# Reading an Interface Edit by Edit: A Small Binder on a Redoxin Domain

The target is a redoxin domain-containing protein from a Parcubacteria group bacterium; the sequence used may be only one domain of it. Redoxin domains belong to the broad thioredoxin-like family. The binder is a small protein of 74 residues. Every structure here is a computed model and every verdict on binding is read from such models; nothing has been tested at the bench.

Target sequence: MRAPEFITDGEKWLNSEPLKLADLKGKVVLIKFWTFMCSWCQQDLPGIMEIEKKYKDRGLIVLGVHSPETTFERDIEALKKQMKVLKVDFPVLTDNARQNWKAYKVENWPAYYLIDKNGDIVFNILGPGVEGQLEEEVKKLI

Starting design: NNGGEPITIDVDALKTFAQIKDALRRLLAVMRDSDYRKYIKQRIRDADASERAGDVEMLREFRAFIRFMTDPAN

A model of the two together, with the target as the first chain:
Amino acid sequence: MRAPEFITDGEKWLNSEPLKLADLKGKVVLIKFWTFMCSWCQQDLPGIMEIEKKYKDRGLIVLGVHSPETTFERDIEALKKQMKVLKVDFPVLTDNARQNWKAYKVENWPAYYLIDKNGDIVFNILGPGVEGQLEEEVKKLI
Amino acid sequence: NNGGEPITIDVDALKTFAQIKDALRRLLAVMRDSDYRKYIKQRIRDADASERAGDVEMLREFRAFIRFMTDPAN
Repeated sequence: MRAPEFITDGEKWLNSEPLKLADLKGKVVLIKFWTFMCSWCQQDLPGIMEIEKKYKDRGLIVLGVHSPETTFERDIEALKKQMKVLKVDFPVLTDNARQNWKAYKVENWPAYYLIDKNGDIVFNILGPGVEGQLEEEVKKLI
Repeated sequence: NNGGEPITIDVDALKTFAQIKDALRRLLAVMRDSDYRKYIKQRIRDADASERAGDVEMLREFRAFIRFMTDPAN
């Protein structure tokens, strides 16, 4: 299934310039849907960043979509603070209106979507504790 | 890390806006991180507004916030 292009109206990119999935064809893209008060989302972060580090030079792009659970999590300055605390270094798109959440039909946090070089979603899984399985799927695609 | 002395709050026991505001004021009294202090102050104002609006659904969100602010991992 073709990955929905990011919906960015009223949203911001953190840790990068704006990105489009259409411009990332030829790369494998791992998307993490998360929110910063979610302890399960925090559990997976070190493992996801290790995967990013291992495979970025082989064509992997890791992106976060921050889709709030609560109204406090819509506060972008609080998100920036927590990204520093959690040492999140991959690009993050804010999803305060949950438009990307709806477009990807996300059901819970954290959720991971793996997009192949053609721009198609080929695997998705709910965390936590799925870093090993995600790495195996990434290796199949790069 | 909330930047202050440890405080124990039984979050699941917080059932009313008055209890929520009391817990937030107790947290503010020991919180030293300037950003977290701003967030707590705003949450007190939000709890006042939710109480006036009768928005009891917000009680769950205020409990989640207090749980987050008292988590030693933060």

Q: How does the starting design sit on the target?

A: In the model, it lays its second and third helices against one patch of the target. That patch combines helical residues, chiefly Phe72, Glu77, Ala78, Lys81 and Gln82, with loop residues Phe36, Met37, Glu69 and Thr70.

On the binder's side, Asp33, in a loop, and Asp35, at the start of helix 2, both form salt bridges with target Lys81. Tyr36 lies against that same lysine and hydrogen-bonds to target Gln82, while Tyr39 covers target Phe72, Ala78 and Lys81. Arg43 hydrogen-bonds to target Thr71. From helix 3, Glu61 holds target Thr71 through hydrogen bonds, Phe65 rests on target Phe72, and Phe68 nestles among target Phe36, Met37 and Gln82. The patch is therefore part greasy and part charged. This design is the first baseline.

## Step 1: aspartate 35 to serine, glutamate 61 to arginine, phenylalanine 68 to tyrosine

Q: Is this trio of edits, one on helix 2 and two on helix 3, harmful or helpful?

A: Harmful, apparently, and by a large predicted margin, so the baseline stays. Before the edits, Asp35 pairs with target Lys81, Glu61 bonds to target Thr71, and Phe68 packs against target Phe36, Met37 and Gln82. The model can't place the variant reliably, so its new contacts can't be read. Serine 35 has no charge to offer Lys81, which may contribute, but the three edits came together and the blame can't be divided.

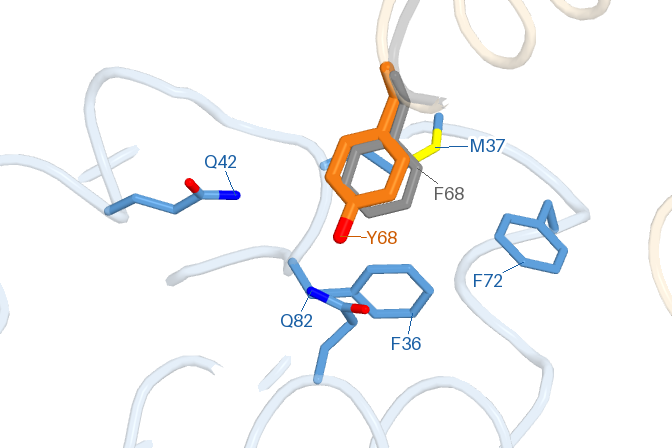
Close-up of phenylalanine 68 to tyrosine, laid onto the earlier design's pose, with the old side chain gray, the new one orange, and the target's Phe36, Met37, Gln42, Phe72 and Gln82 blue. Only one of the repeated predictions is pictured each time, with dashes for its possible hydrogen bonds; only those that persist from model to model count as bonds in the text.

## Step 2: tyrosine 39 to glutamate, arginine 60 to histidine, glutamate 61 to glutamine

Q: We would like to know, if possible, whether the variant with these three edits should be considered a downgrade from the baseline.

A: Yes, a downgrade, and a large one by prediction; the baseline is kept. Tyr39, in the middle of helix 2, had been lying across target Phe72, Ala78 and Lys81. Arg60 only grazed target Glu69, and Glu61 bonded to target Thr71. No trustworthy arrangement emerges for the variant. Glutamate 39 swaps a broad aromatic ring for a smaller charged group beside greasy Phe72, a likely handicap, though the test doesn't separate it from its two companions.

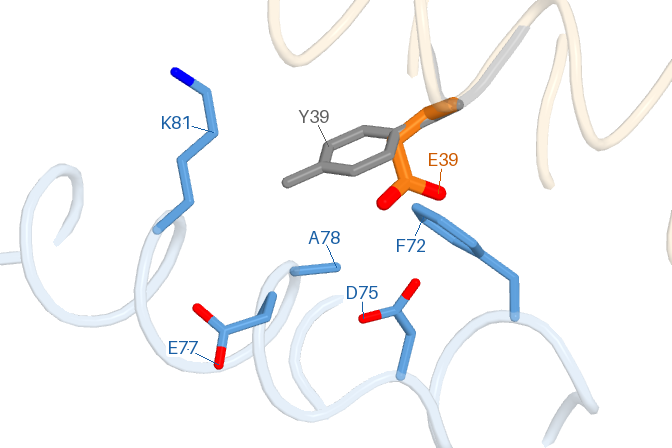
Close-up of tyrosine 39 to glutamate, laid onto the earlier design's pose, with target Phe72, Asp75, Glu77, Ala78 and Lys81.

## Step 3: aspartate 35 to phenylalanine

Q: Does aspartate 35 to phenylalanine leave binding unchanged?

A: No, predicted binding goes down, and far down. The baseline doesn't move. Phenylalanine 35 still touches target Lys81 and adds contact with target Glu77 and Ala78, but the salt bridge to Lys81 is gone. Nearby, Tyr39 loses its packing on Ala78 and Lys81, and Glu61 loses its packing on Thr71, while Phe68 gains Phe72. The likely lesson is that extra surface doesn't replace a negative charge facing a lysine.

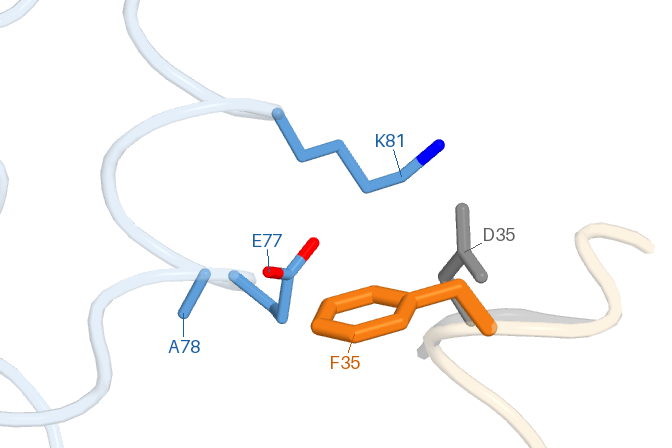
Close-up of aspartate 35 to phenylalanine, with target Glu77, Ala78 and Lys81.

## Step 4: tyrosine 36 to lysine

Q: How would you characterise the impact of tyrosine 36 to lysine on the bound state?

A: The bound state is destabilised, according to the prediction: a plain loss, and the edit is dropped. Tyr36, early in helix 2, had packed on target Lys81 and hydrogen-bonded to target Gln82. Lysine 36 settles on nothing in the target, presumably because its positive charge is repelled by Lys81. Met69 picks up target Phe72, and Asn74 gains hydrogen bonds to target Gln42 and Gln82, but Glu61 no longer packs on Thr71. The gains evidently don't cover the cost.

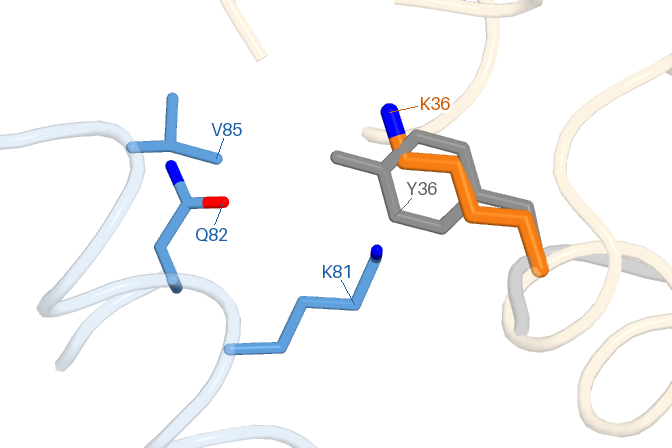
Close-up of tyrosine 36 to lysine, with target Lys81, Gln82 and Val85.

## Step 5: phenylalanine 65 to leucine

Q: Does phenylalanine 65 to leucine, on helix 3, strengthen how the binder holds onto the target?

A: No, binding is predicted to get much weaker, and the baseline stands. This is a puzzle if we merely count contacts. Leucine 65 keeps the old partner, target Phe72, and adds Met37. Arg43, Met58 and Phe62 also move onto Phe72. Against that, Asp35 loses its packing on Lys81, and Tyr39 loses Phe72 and Ala78. Perhaps an aromatic ring at 65 matters against Phe72 in a way leucine can't match, but the contacts alone don't settle it.

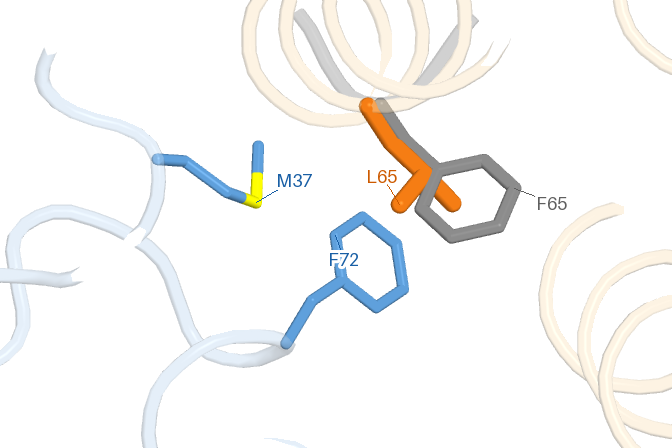
Close-up of phenylalanine 65 to leucine, with target Met37 and Phe72.

## Step 6: tyrosine 39 to histidine

Q: Is tyrosine 39 to histidine harmful or helpful?

A: Harmful, apparently; the predicted drop is large and the edit isn't carried forward. This time position 39 is tested alone. The baseline tyrosine spans target Phe72, Ala78 and Lys81, whereas with histidine the model loses its certainty about how the two proteins meet. Histidine is also a ring, but a smaller and more polar one, so it probably covers this mostly greasy spot less well.

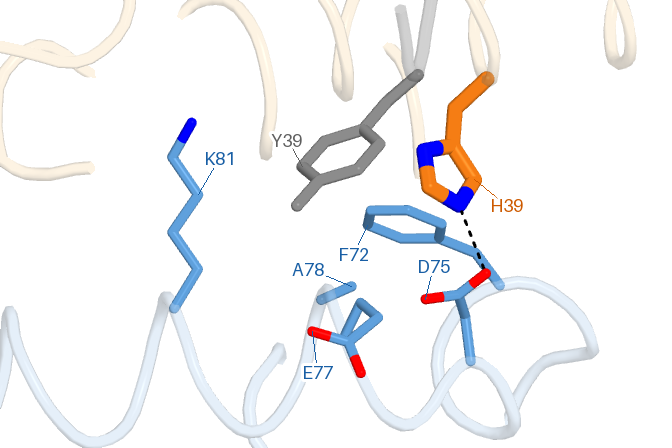
Close-up of tyrosine 39 to histidine, with target Phe72, Asp75, Glu77, Ala78 and Lys81.

## Step 7: glutamate 61 to aspartate, phenylalanine 65 to leucine, phenylalanine 68 to threonine

Q: We would like to know, if possible, whether this triple variant of helix 3 should be considered a downgrade from the baseline.

A: Yes, a downgrade, again large in the prediction, and the baseline remains. The residues replaced had served target Thr71 (Glu61), Phe72 (Phe65), and the group Phe36, Met37 and Gln82 (Phe68). The variant's own contacts can't be read with any assurance. Leucine 65 was already very costly by itself in step 5, so it may account for much of the fall; what aspartate 61 and threonine 68 add is unknown.

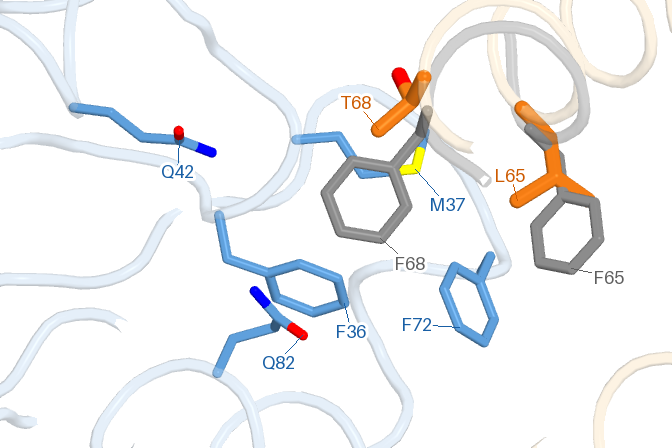
Close-up of phenylalanine 68 to threonine and phenylalanine 65 to leucine, laid onto the earlier design's pose, with target Phe36, Met37, Gln42, Phe72 and Gln82.

## Step 8: phenylalanine 68 to tyrosine

Q: Does phenylalanine 68 to tyrosine leave binding unchanged?

A: No, binding goes down in the prediction, plainly though not drastically, and phenylalanine stays in the baseline. Tyrosine 68 keeps its packing on target Met37 and Gln82 and even gains a hydrogen bond to Gln82, yet it gives up Phe36. A likely reading is that the added polar group fits poorly in a greasy pocket, and one new bond doesn't repay that. The same edit appeared in step 1, where the loss was larger, so its companions there probably did harm too.

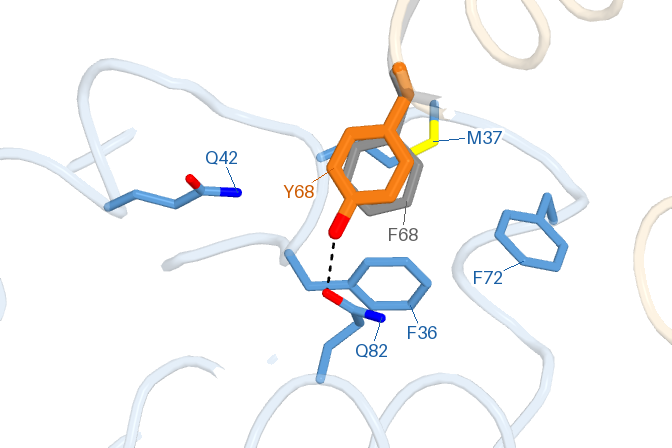
Close-up of phenylalanine 68 to tyrosine, with target Phe36, Met37, Gln42, Phe72 and Gln82.

## Step 9: aspartate 33 to methionine, tyrosine 39 to phenylalanine, phenylalanine 65 to aspartate

Q: How would you characterise the impact of these three edits on the bound state?

A: The bound state is destabilised, heavily so by prediction, and the baseline is unchanged. Asp33 had supplied a salt bridge to target Lys81, Tyr39 had covered Phe72, Ala78 and Lys81, and Phe65 had rested on Phe72. None of the replacements can be located dependably. Aspartate 65 puts a charge where an aromatic ring met Phe72, a probable source of trouble. Phenylalanine 39, the mildest change of the three, can't be judged from this mixture.

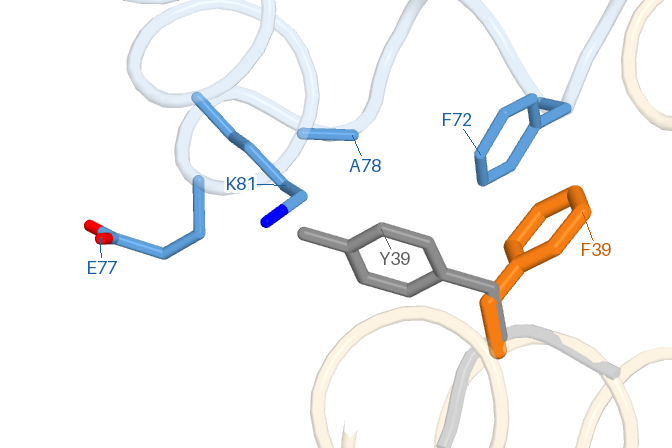
Close-up of tyrosine 39 to phenylalanine, laid onto the earlier design's pose, with target Phe72, Glu77, Ala78 and Lys81.

## Step 10: tyrosine 39 to lysine

Q: Does tyrosine 39 to lysine strengthen how the binder holds onto the target?

A: No, binding gets much weaker in the prediction, and tyrosine 39 is retained. The ring that touched target Phe72, Ala78 and Lys81 gives way to a flexible, positively charged chain, and the model no longer commits to a binding arrangement. Like charges offer a simple explanation, since lysine 39 would sit near target Lys81.

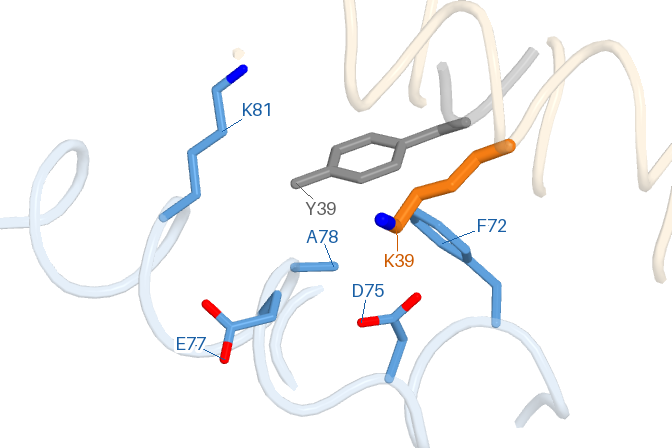
Close-up of tyrosine 39 to lysine, with target Phe72, Asp75, Glu77, Ala78 and Lys81.

## Step 11: alanine 64 to methionine

Q: Is alanine 64 to methionine, on helix 3, harmful or helpful?

A: Helpful, apparently: the prediction shows a clear gain, and methionine 64 enters the baseline. Alanine 64 had only brushed target Met37. The longer methionine reaches target Glu69 and Thr70 and packs on both. Tyr39 gives up its packing on Lys81 in the process. The likely benefit is simply size, with a larger side chain covering target surface that alanine left bare.

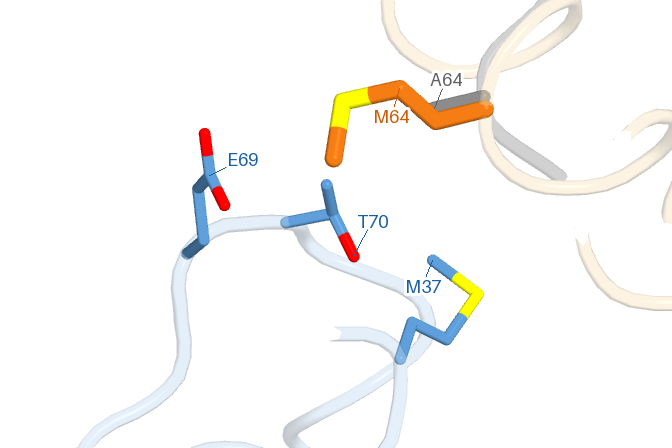
Close-up of alanine 64 to methionine, with target Met37, Glu69 and Thr70.

## Step 12: tyrosine 39 to glycine, arginine 43 to lysine, phenylalanine 65 to methionine

Q: We would like to know, if possible, whether this triple variant should be considered a downgrade from the baseline.

A: Yes, a downgrade, and a large predicted one, so the baseline with methionine 64 stays. In that baseline, Tyr39 packs on target Phe72 and Ala78, Phe65 packs on Phe72, and Arg43 makes only light contact with Thr71 and Phe72. The variant gives no dependable interface to inspect. Glycine 39 has no side chain with which to cover anything, a plausible weakness, but the individual shares remain unknown.

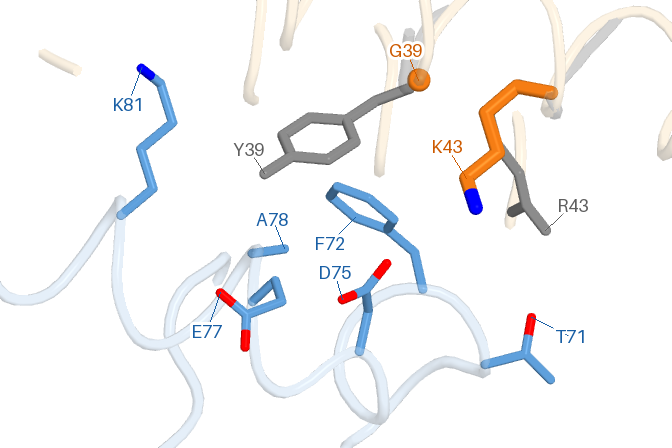
Close-up of tyrosine 39 to glycine and arginine 43 to lysine, laid onto the earlier design's pose, with target Thr71, Phe72, Asp75, Glu77, Ala78 and Lys81.

## Step 13: tyrosine 36 to alanine

Q: Does tyrosine 36 to alanine leave binding unchanged?

A: No, binding goes down, far down in the prediction, and tyrosine 36 keeps its place. Alanine 36 just grazes target Lys81, and the hydrogen bond to target Gln82 disappears. Tyr39 gains a hydrogen bond to the backbone of Ala78, which evidently isn't enough. The small alanine probably leaves too much uncovered. With step 4 in mind, neither a long charged chain nor a short greasy one stands in for this tyrosine.

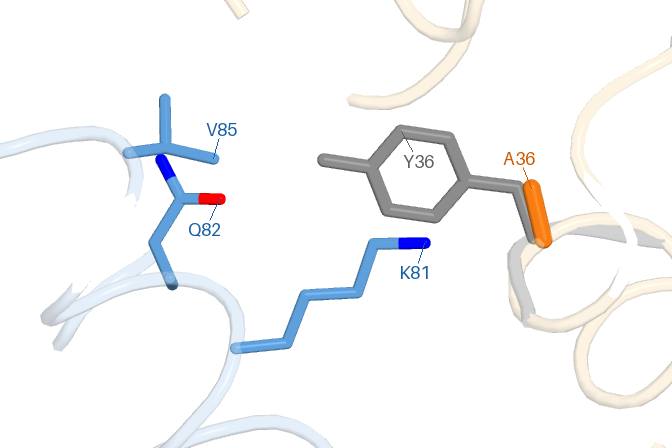
Close-up of tyrosine 36 to alanine, with target Lys81, Gln82 and Val85.

## Step 14: phenylalanine 65 to tryptophan

Q: How would you characterise the impact of phenylalanine 65 to tryptophan on the bound state?

A: The bound state is essentially unaltered in the prediction, and the baseline keeps its phenylalanine. Tryptophan 65 holds target Phe72 and adds Met37. Arg43, Met58 and Glu61 also come to pack on Phe72, while Tyr39 leaves it. Gains and losses seem to balance. Since tryptophan is tolerated where leucine was costly, a large aromatic side chain looks like the probable requirement here.

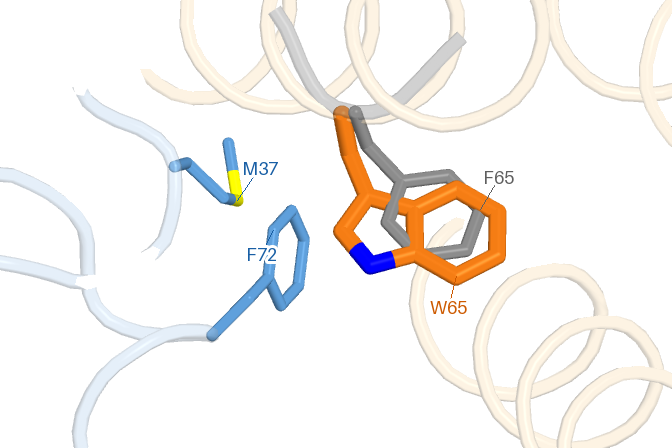
Close-up of phenylalanine 65 to tryptophan, with target Met37 and Phe72.

## Step 15: aspartate 35 to arginine

Q: Does aspartate 35 to arginine strengthen how the binder holds onto the target?

A: No, binding is predicted to get far weaker, and the baseline holds. Arginine 35 does find a partner: it turns from target Lys81 to target Glu77, packing there and forming a new salt bridge. Tyr39 also gains a hydrogen bond to the backbone of Ala78. What vanishes is the pairing with Lys81, now faced with a like charge. One salt bridge, it seems, isn't interchangeable with another.

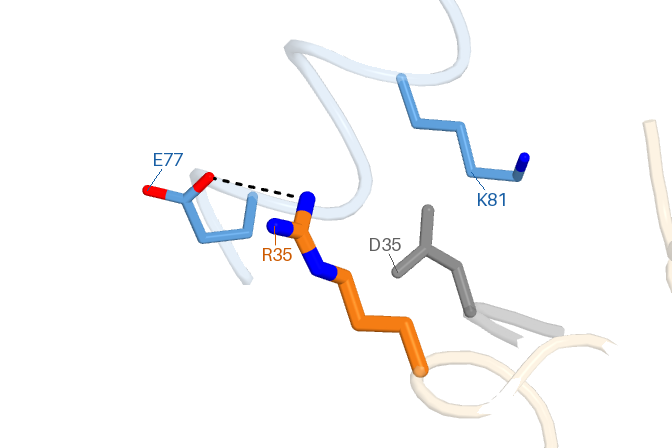
Close-up of aspartate 35 to arginine, with target Glu77 and Lys81.

## Step 16: arginine 43 to glutamine

Q: Is arginine 43 to glutamine, on helix 2, harmful or helpful?

A: Helpful, apparently, with a plain predicted gain, and glutamine 43 joins the baseline. The contacts hardly say why. Arginine 43 had lightly touched target Thr71 and Phe72, and glutamine lightly touches Phe72 alone. Perhaps an uncharged side chain is more at ease beside that phenylalanine, but this is a tentative reading.

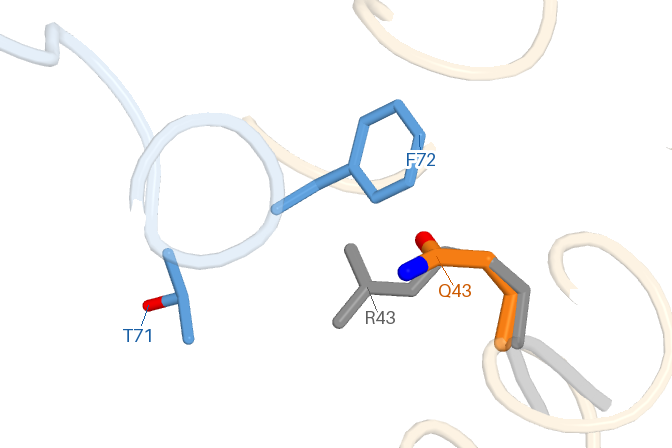
Close-up of arginine 43 to glutamine, with target Thr71 and Phe72.

## Step 17: asparagine 1 to serine, aspartate 71 to arginine, proline 72 to isoleucine

Q: We would like to know, if possible, whether the variant with these three edits should be considered a downgrade from the baseline.

A: No, an upgrade, by a plain predicted margin, and all three edits are carried forward. None of the original residues had a lasting contact with the target. Now arginine 71, near the end of helix 3, hydrogen-bonds to the backbone of target Met37, and isoleucine 72 lightly meets target Gln82. Serine 1, in the loose start of the chain, still touches nothing. Arginine 71's new bond is the most visible candidate for the gain, but no test separates the three.

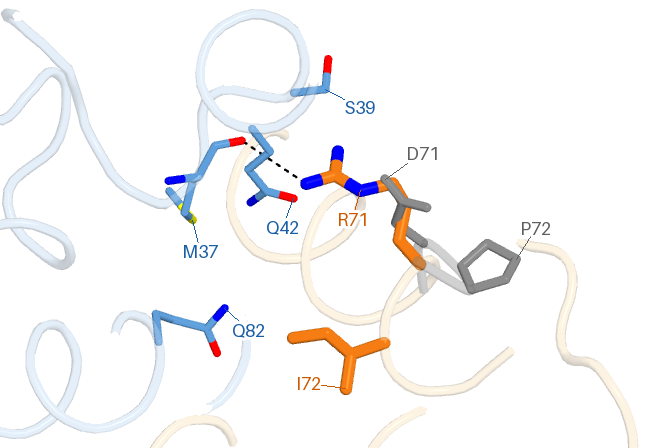
Close-up of aspartate 71 to arginine and proline 72 to isoleucine, with target Met37, Ser39, Gln42 and Gln82.

## Step 18: phenylalanine 65 to leucine

Q: Does phenylalanine 65 to leucine leave binding unchanged, now that the surroundings differ from those in step 5?

A: No, binding goes down, once more by a large predicted margin, and the baseline keeps phenylalanine. Both side chains pack on target Met37 and Phe72. Gln43 and Met58 gain Phe72, and Glu61 gains Thr71, but Tyr39 loses both Phe72 and Ala78, as it did in step 5. The missing aromatic ring remains the likeliest reason.

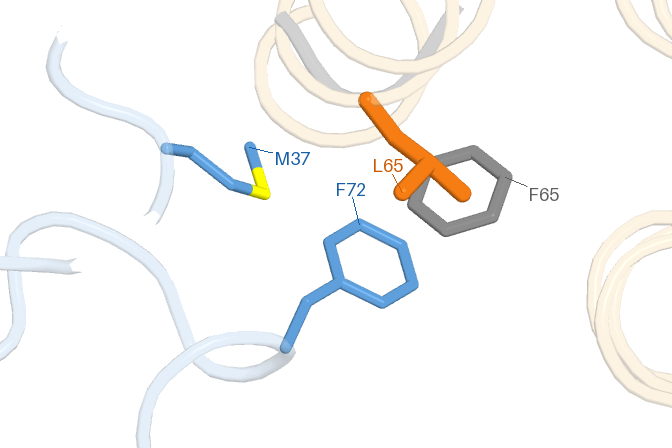
Close-up of phenylalanine 65 to leucine, with target Met37 and Phe72.

## The design that stands at the end

Q: Which design is the overall best?

A: It is the baseline left by step 17, carrying serine 1, glutamine 43, methionine 64, arginine 71 and isoleucine 72. It is predicted to bind far better than the starting design, and its modelled interface is a confident one. Arg60, never changed in the baseline, now forms a salt bridge with target Glu69.

Final design: SNGGEPITIDVDALKTFAQIKDALRRLLAVMRDSDYRKYIKQQIRDADASERAGDVEMLREFRMFIRFMTRIAN

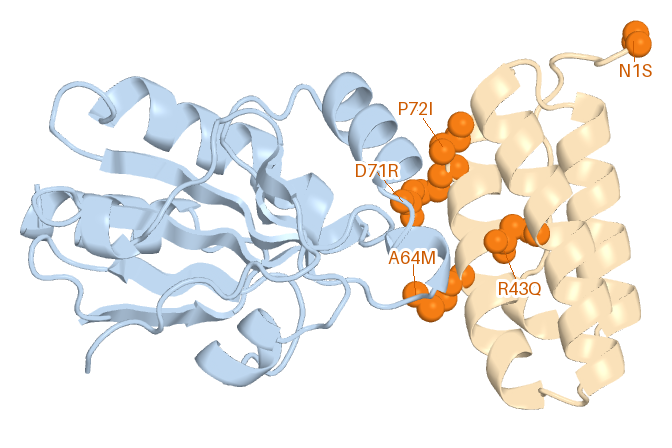
The whole final complex, with the target pale blue, the binder pale orange, and the side chains that differ from the start shown as orange spheres.

## What this target wants from a binder

Q: What should a designer take away?

A: The predictions favor a binder that treats the patch as two neighbouring zones. Around target Lys81, they favor a negative charge at position 35: phenylalanine and arginine each fail there alone, even with new contacts of their own. Asp33 offers the same lysine a second salt bridge, though it was tested only in company. Position 36 favors tyrosine over lysine or alanine, and position 39 favors tyrosine over histidine or lysine. Glutamate, glycine and phenylalanine at 39 appeared only in losing combinations, so their own effects stay open.

Around target Phe72 and Met37, position 65 wants a large aromatic side chain. Phenylalanine and tryptophan look equivalent, while leucine falls far short both times. Position 68 prefers phenylalanine to the more polar tyrosine. Position 64 rewards methionine's reach toward target Glu69 and Thr70. Glu61 keeps its bonds to target Thr71 in the final model, but its replacements were never tested alone.

Glutamine at 43 is favored over arginine for reasons the contacts leave unclear, and arginine at 71 is promising but unproven on its own. What to avoid, on these predictions, is positive charge facing Lys81, shrinking the aromatic side chains, and trusting a new contact to pay for the loss of an established one.